Editing an antibody Fv against an ArsR family regulator

The surface in question is made mostly of helices, with a short loop running between two of them, and it mixes charged, polar and hydrophobic side chains. It belongs to an ArsR family transcriptional regulator from Seleniivibrio, and the sequence used here may be just one domain of that protein.

Target sequence: MTQLDSAVEIIKSIADRNRMRILLMLNKRPMCVCELDAVLGIALSTISAHLKQMRSAGVITSEKDGRWVIYRISDDTSIRTIVSSLSGQLYDDTQVVEDLKMIDGISREECAKK

The binder is an antibody Fv, with a heavy chain (HC) and a light chain (LC).

Starting design: VH: QVQLKQSDAELVKPGASVKISCKASGYTFTDRLMHWVKQKPEQGLDWIGYINPKSGDTKYNEKFKDKVTLTADKSSSTASMHLNSLTSEDSAVYFCKRNSFFSDYWGQGTTLTVSS VL: DILMTQSHKFMSTSVGDRVSITCKASQDLEYNVAWYQQKPGRSPKVLIYSASLRHTGVPDRFTGSGSGTDFTLTISNVQSEDLTDYFCQQQFDPSLTFGVGTKLELK

Folding the sequences together gives this model.
């Protein structure tokens, strides 16, 4: 896979309104699916598909922490640079500001209570 | 073309209240925060706060939270700033501001003069 | 809050010179800084965003550089119309903060 092909796959993986929202929330802090659902309010299968697509492109990573799967932005310098640029352009977008405000009040423990 | 059109200059007496408005056009008013910034002569820019026109939520610089109330009217695409209990320290030019990826958008400024 | 520090409030120069205005952030902003020009009686005008990208219509003599905490606006071949105020703004947090500004004056 060429560098051009990799760049295209990265851009495709975030070229969606909800995937962009996921990206910017994960840029603030690592999150599990239930925390992302609490903000997005879309079908869990859709969130899982989004995360799979972003993970396959190397934009996000995941790890187990007990019973939780925690997602985070990749440590890859190229990915961090792209995310920083998008964050700087969207930091006062009304949807993004609302999303980031909501995650301050959300925890995986509270999401587990349903 | 994005445009932020502010209300005309105001001359007011100490102790009064004033409303400065900012009418937005050329974009979806609820897509971006509207910021307000104060500038006194020969001084820098002081961020006053923002309003989220979508939700009505506000955030204020601590320095201004007892002086200023921000509102937004979705139907007229107009953000407004109310200043209360005016003193000479409130004499300044006030700007509304919206950030953009490719462009910066500031209102033309509204000069407020507080004089007895 | 993110503090933006411009260490020089005034700088003297001559037409044709090269001048550099600095801005230091209180935390790592990566590239998330804008530079503004403001002429007397006018609204601020963005020159540079994302540390180094010129806004449409801004002359090539304006260049931005830096990352992390240290940022620089460089004006090459200073013109008489450039003798005005310049300030940085962080593009990182919606609670906006600005540098105090640097006034570029004729020597």

Every structure and binding effect here is computed, and none is measured. Binder residues carry an HC or LC label, and unlabelled residues belong to the target. Numbering runs sequentially along each chain and follows no antibody scheme.

Each variant is built from the parent sequence, meaning the best design so far, and is compared with it. The first parent is the starting design, which the model cannot place on the target with confidence.

Variant 1. HC K54E and HC D57S reverse one charge and remove another in CDR-H2. With the parent's position uncertain, neither old residue has contacts to report. Per the model, binding after these edits moves downward. The variant has no dependable pose either, so contacts cannot explain the decline, and the parent stays.

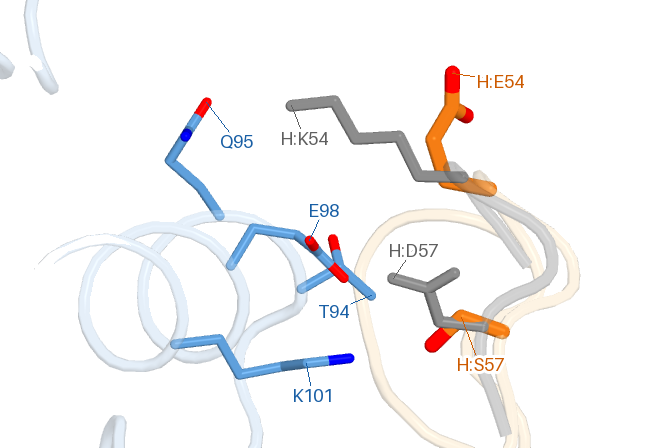
HC K54E and HC D57S near target T94, Q95, E98 and K101, with old side chains in gray, new ones in orange and target residues in blue. The close-ups each come from a single predicted structure, whose polar contacts are dashed; some don't hold up in repeat predictions, and the text doesn't count them.

Variant 2. HC L33Y puts an aromatic ring in CDR-H1, while HC K54L trades a charge in CDR-H2 for a hydrophobic side chain. Again the old residues have no known partners. The predicted effect on target engagement is a reduction. The Fv still finds no settled position, and the loss cannot be assigned to either edit. Both are dropped.

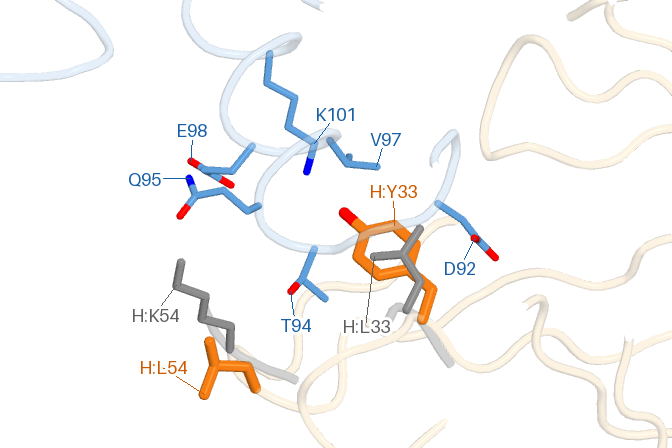
HC L33Y and HC K54L with target D92, T94, Q95, V97, E98 and K101.

Variant 3. HC L33S replaces the same leucine, its contacts still unknown, with a small polar residue. This edit is likely a setback for predicted binding. The placement remains too uncertain to suggest a reason, and the leucine stays.

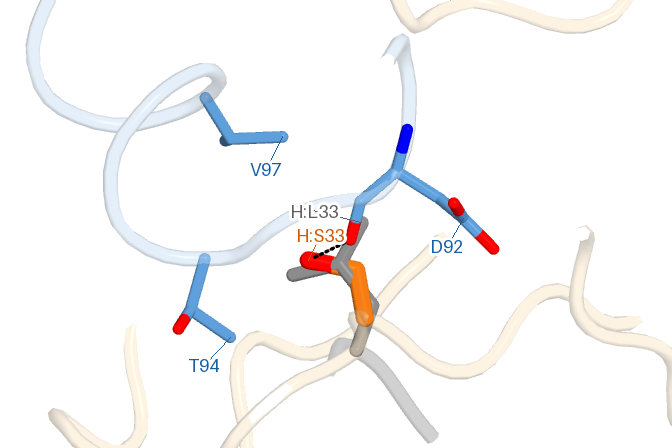
HC L33S beside target D92, T94 and V97.

Variant 4. HC F101N in CDR-H3 and LC F92L in CDR-L3 each remove a phenylalanine that has no reliable contacts in the parent. The predicted call is that they enhance binding. A credible pose now appears, with HC N101 resting against Q89 and LC L92 grazing Y91. A smaller, polar side chain may suit the polar Q89 better than a ring does, but this variant cannot separate the two edits. It becomes the parent sequence.

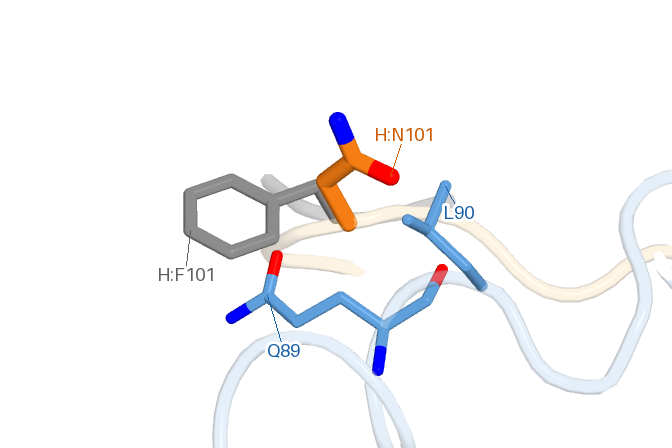
HC F101N with target Q89 and L90.

Variant 5. LC L96I changes the branching of a CDR-L3 leucine that only brushes Y91. Modelled binding moves neither up nor down. The isoleucine makes no lasting contact with the target. Elsewhere, HC K54 gains a salt bridge to E98 and no longer sits near the like charge of R17, with no net benefit. The leucine's light touch probably contributes little, and the parent is unchanged.

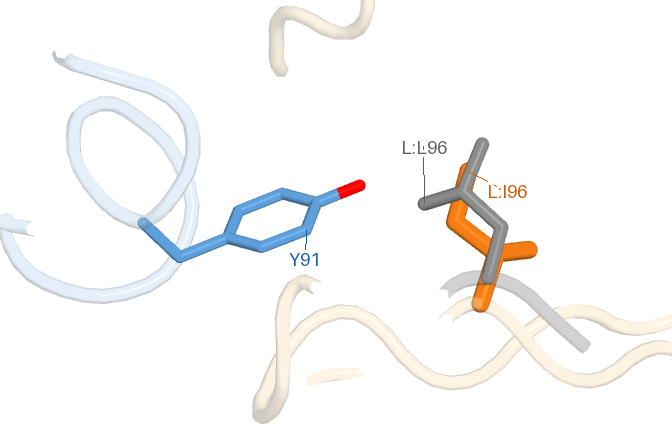
LC L96I next to target Y91.

Variant 6. HC L33R brings a long, charged side chain to a position where leucine now lies against D92 and V97 and hydrogen bonds to D92, backbone to backbone. Predicted engagement is greatly reduced, and the model can no longer place the Fv reliably. An acidic neighbor might seem to invite arginine, but where the two backbones come this close there may be no room for it. The edit is discarded.

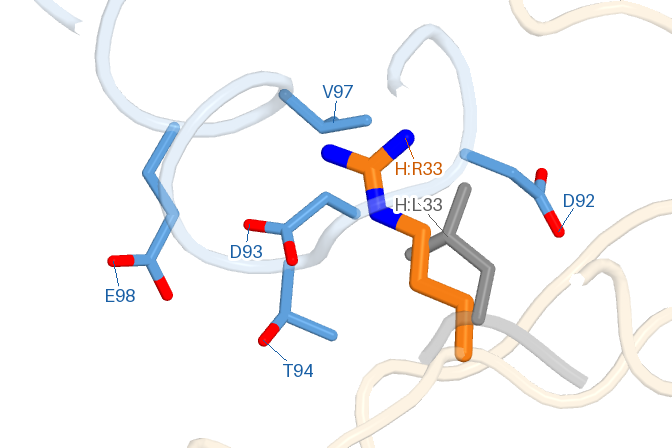
HC L33R, laid onto the parent's pose, with target D92, D93, T94, V97 and E98.

Variant 7. HC L33A trims that same leucine, which contacts D92 and V97, and LC E30N neutralizes a CDR-L1 glutamate at the fringe of R80 and S84. In the model, the pair is a large improvement. HC A33 keeps the backbone bond to D92 and the contact with V97, while LC N30 lies against R80 and hydrogen bonds to its backbone. The wider interface adjusts too. The HC T58 backbone bonds to K101, and salt bridges join HC K59 to D104 and LC D93 to K28, while hydrogen bonds from HC H35 to D92 and from HC N52 to E98 are lost. Alanine may let the Fv seat more comfortably, although serine's earlier result suggests that small size is not enough. Neither edit can claim the gain alone, and both pass into the new parent.

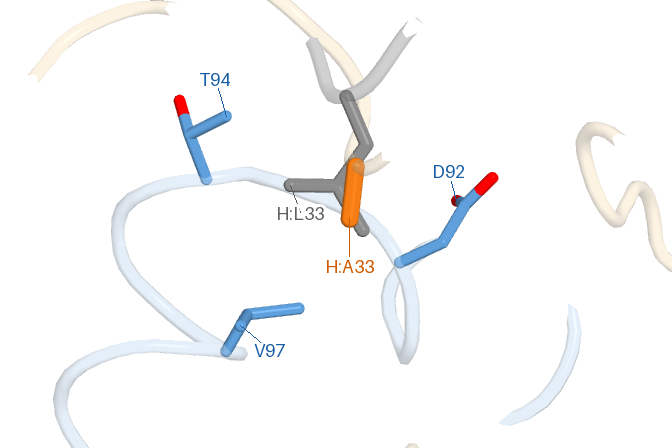
HC L33A with target D92, T94 and V97.

Variant 8. HC S100K adds a positive charge at a CDR-H3 position that has no stable contact with the target. The prediction is that this does essentially nothing to binding. The lysine finds no partner either, which probably explains why it is tolerated. HC H35 and HC N99 gain hydrogen bonds to D92 and HC F102 meets S85, but these bring no overall gain. Serine stays.

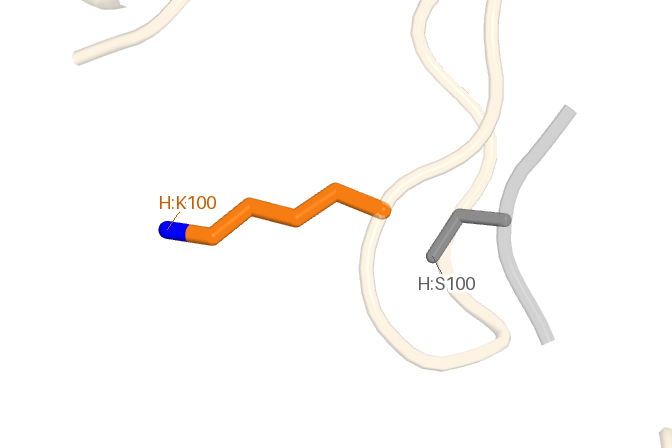
HC S100K, with no target residue close enough to be drawn.

Variant 9. HC D31I and HC D57S remove two aspartates. HC D31 shares a backbone hydrogen bond with T94, and HC D57 lies against K101 in a salt bridge. Per the model, binding goes down. Both interactions disappear, leaving HC I31 skimming Q89 and HC S57 skimming D92, and LC N32 loses a hydrogen bond to S84. Either edit could be responsible, and neither is kept.

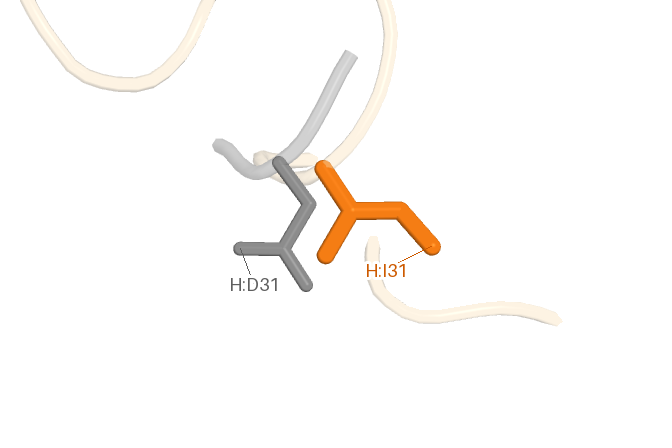
HC D31I, with the parent laid onto the new pose and no target residue close enough to be drawn.

Variant 10. HC D31Q changes only the aspartate whose backbone bonds to T94, making it longer and neutral. The computed effect is weaker engagement. The pose shifts, and the glutamine has no consistent partner. CDR-H1 loses much of its hold, including the backbone bonds from HC T30 to T94 and from HC A33 to D92, and the packing of HC R32 on D92. New contacts from HC H35 to Y91 and from HC Y50 to D92 do not compensate. Since the aspartate's own contact is through its backbone, its side chain may act indirectly, perhaps by shaping the loop. It is retained.

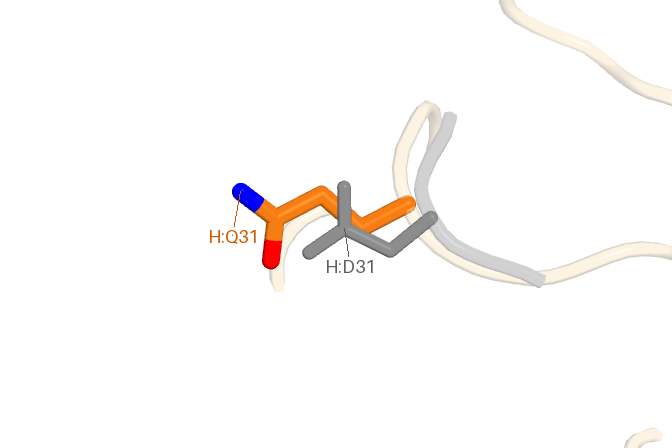
HC D31Q, with the parent laid onto the new pose and no target residue near enough to show.

Variant 11. LC N32Y and LC L96R both add bulk. LC N32 sits against S84 and hydrogen bonds to its side chain and backbone, whereas LC L96 has only a glancing contact with Y91. Together the edits are likely a major setback for predicted binding. No trustworthy pose remains. Tyrosine may be unable to reproduce the compact bonding of asparagine, or arginine may crowd Y91, and the result cannot distinguish these. The parent stands.

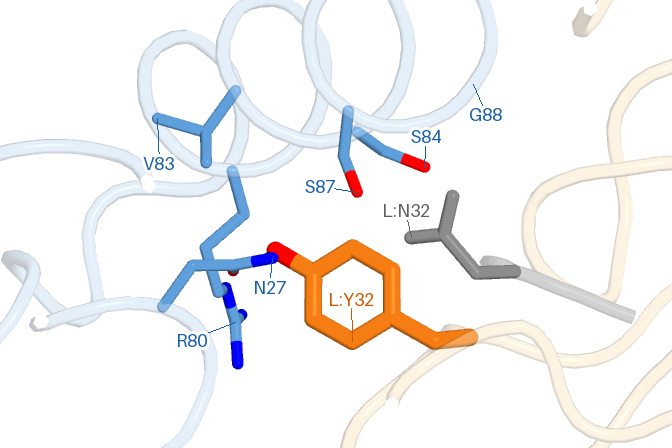
LC N32Y with target N27, R80, V83, S84, S87 and G88.

Variant 12. LC L92F restores the starting phenylalanine in place of a leucine that loosely touches N27, S87, Y91 and L100. The predicted call is enhanced binding. The ring settles against N27, and LC N30 picks up a contact with S84. The larger, flat side chain probably fills space that leucine only skirts. This also hints that HC F101N drove the gain in variant 4, although the background has changed since then. The variant becomes the parent.

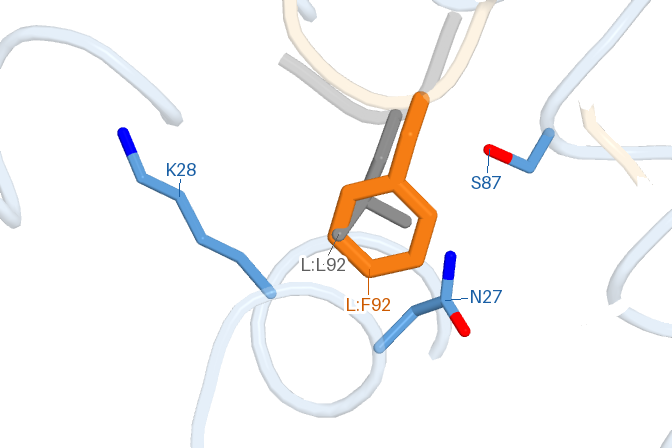
LC L92F with target N27, K28 and S87.

Variant 13. LC N30T and LC D93I introduce beta-branched residues. LC N30 hydrogen bonds to the R80 backbone and contacts R80 and S84, and LC D93 forms a salt bridge with K28. Modelled binding falls sharply. The threonine still touches R80 and the isoleucine touches K28, but the hydrogen bond and salt bridge are gone. Added packing of LC Y31 on T81 and LC L96 on Y91 does not rescue the variant, which suggests that simple contact is a poor substitute for polar pairing here. Both edits are set aside.

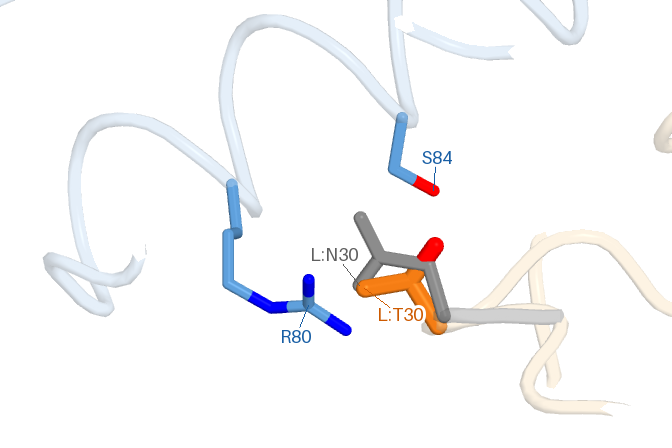
LC N30T with target R80 and S84.

Variant 14. HC D57S, now on its own, replaces the aspartate that rests against K101 and pairs with its charge. Predicted engagement is much reduced, and the pose becomes unreliable. Serine is short and uncharged, so the lost salt bridge is the likely cause. That agrees with the declines in variants 1 and 9, which include the same edit. The aspartate stays.

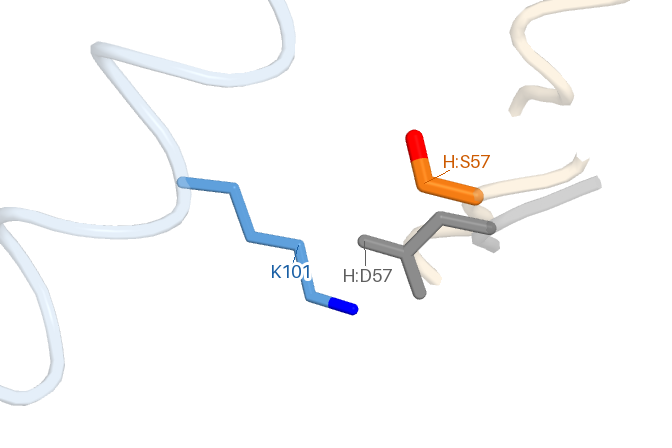
HC D57S, laid onto the parent's pose, with target K101.

Variant 15. LC N30Q lengthens the asparagine that bonds to the R80 backbone and contacts R80 and S84, while keeping its amide. The model rates this a setback. The glutamine still touches S84 but hydrogen bonds to N27 instead of R80. Nearby, LC N32 loses its packing on S84 and its bond to that backbone, and HC K54 again comes near the positive R17. The extra methylene seems to carry the amide too far and unsettle the neighboring contacts, so asparagine is kept.

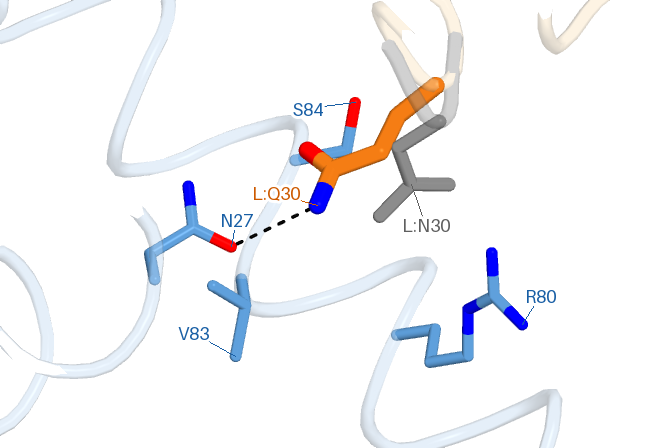
LC N30Q with target N27, R80, V83 and S84.

Variant 16. LC Y31F removes the hydroxyl from a CDR-L1 tyrosine that leans on S84. The prediction is no real change in binding. The phenylalanine makes only light contact with T81 and S84, so the hydroxyl appears dispensable. With nothing gained, the parent keeps its tyrosine.

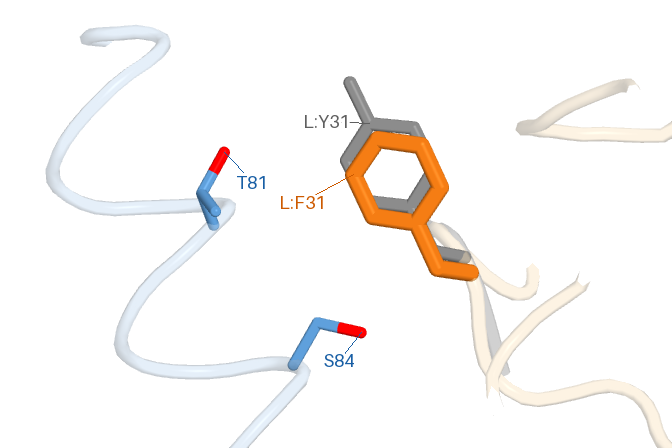
LC Y31F with target T81 and S84.

Variant 17. HC D31N and HC R32A remove neighboring charges from CDR-H1. HC D31 has its backbone bond to T94, and HC R32 lies against D92 in a salt bridge while hydrogen bonding to the Q89 backbone. Per the model, binding drops steeply, and the Fv has no well-defined position. Alanine cannot supply the arginine's side-chain interactions, which is a plausible cause. However, variant 10 shows that HC D31 is sensitive too, so either edit may contribute. Neither is carried forward.

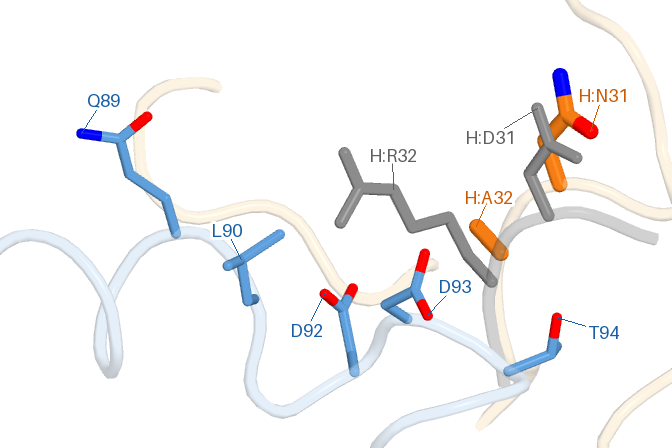
HC R32A and HC D31N, laid onto the parent's pose, with target Q89, L90, D92, D93 and T94.

Variant 18. HC D31L replaces the aspartate bonded through its backbone to T94, and LC L96F enlarges the leucine that just reaches Y91. The predicted effect is a large loss of engagement. The Fv adopts a different pose, in which LC F96 presses against Y91 and HC L31 has no regular contact with the target. The decline fits the other replacements of HC D31, though the new ring may also help to displace the binder. The parent is retained.

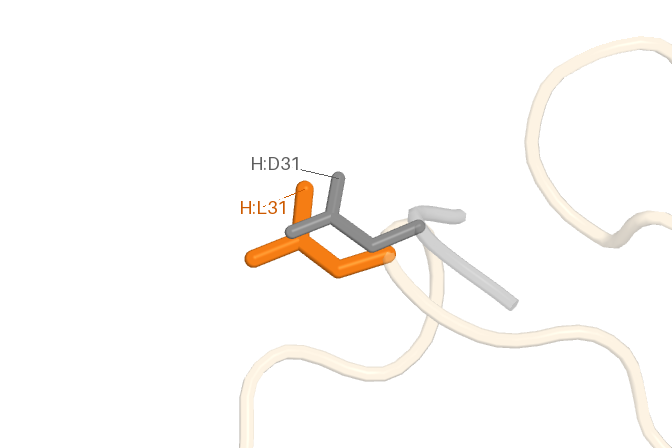
HC D31L, with the parent laid onto the new pose and no target residue within drawing range.

The best design overall is variant 12, which differs from the start by HC L33A, HC F101N and LC E30N. Its predicted binding is far better than that of the starting design, and the model is confident about its interface.

Final design: VH: QVQLKQSDAELVKPGASVKISCKASGYTFTDRAMHWVKQKPEQGLDWIGYINPKSGDTKYNEKFKDKVTLTADKSSSTASMHLNSLTSEDSAVYFCKRNSNFSDYWGQGTTLTVSS VL: DILMTQSHKFMSTSVGDRVSITCKASQDLNYNVAWYQQKPGRSPKVLIYSASLRHTGVPDRFTGSGSGTDFTLTISNVQSEDLTDYFCQQQFDPSLTFGVGTKLELK

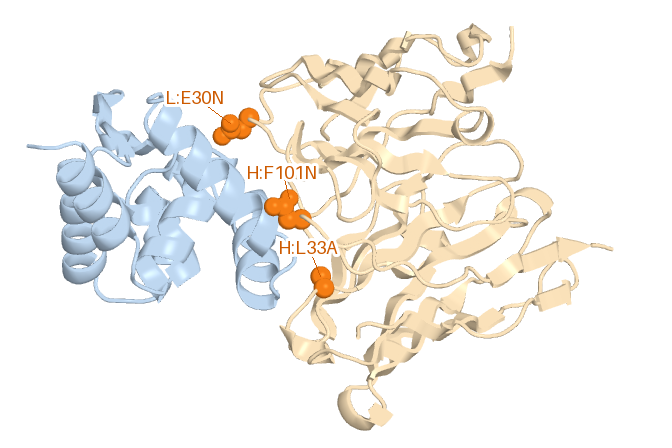
The whole final complex, with the target in pale blue, the binder in pale orange and side chains that differ from the start as orange spheres.

The predictions favor a binder that follows the target's Y91 to T94 stretch closely. HC T30, HC D31 and HC A33 use their backbones to bond to T94 and D92, and HC R32 supplies a positive partner for D92. The favored design has a small, nonpolar alanine at HC 33, aspartate at HC 31 and a compact asparagine at HC 101, against G88 and Q89. Hydrophobic contact comes from HC Y50 on V97 and from LC P94 on Y91, V97 and L100.

Along the helices, the model favors matched charges and short amides. The clearest case is an acid at HC 57 for K101, joined by HC K59 for D104, LC D93 for K28 and LC D28 for R80. Asparagines at LC 30 and LC 32 suit the backbone of R80 and the region around S84, and phenylalanine at LC 92 does better than leucine against N27. Lysine at HC 100, phenylalanine at LC 31 and isoleucine at LC 96 are tolerated without predicted benefit.

The predictions argue against removing the acid at HC 57, replacing HC D31, putting arginine at HC 33 or lengthening LC N30. They also disfavor, on the weaker evidence of paired edits, stripping the charge from HC R32 or LC D93 and adding bulk at LC 32 or LC 96.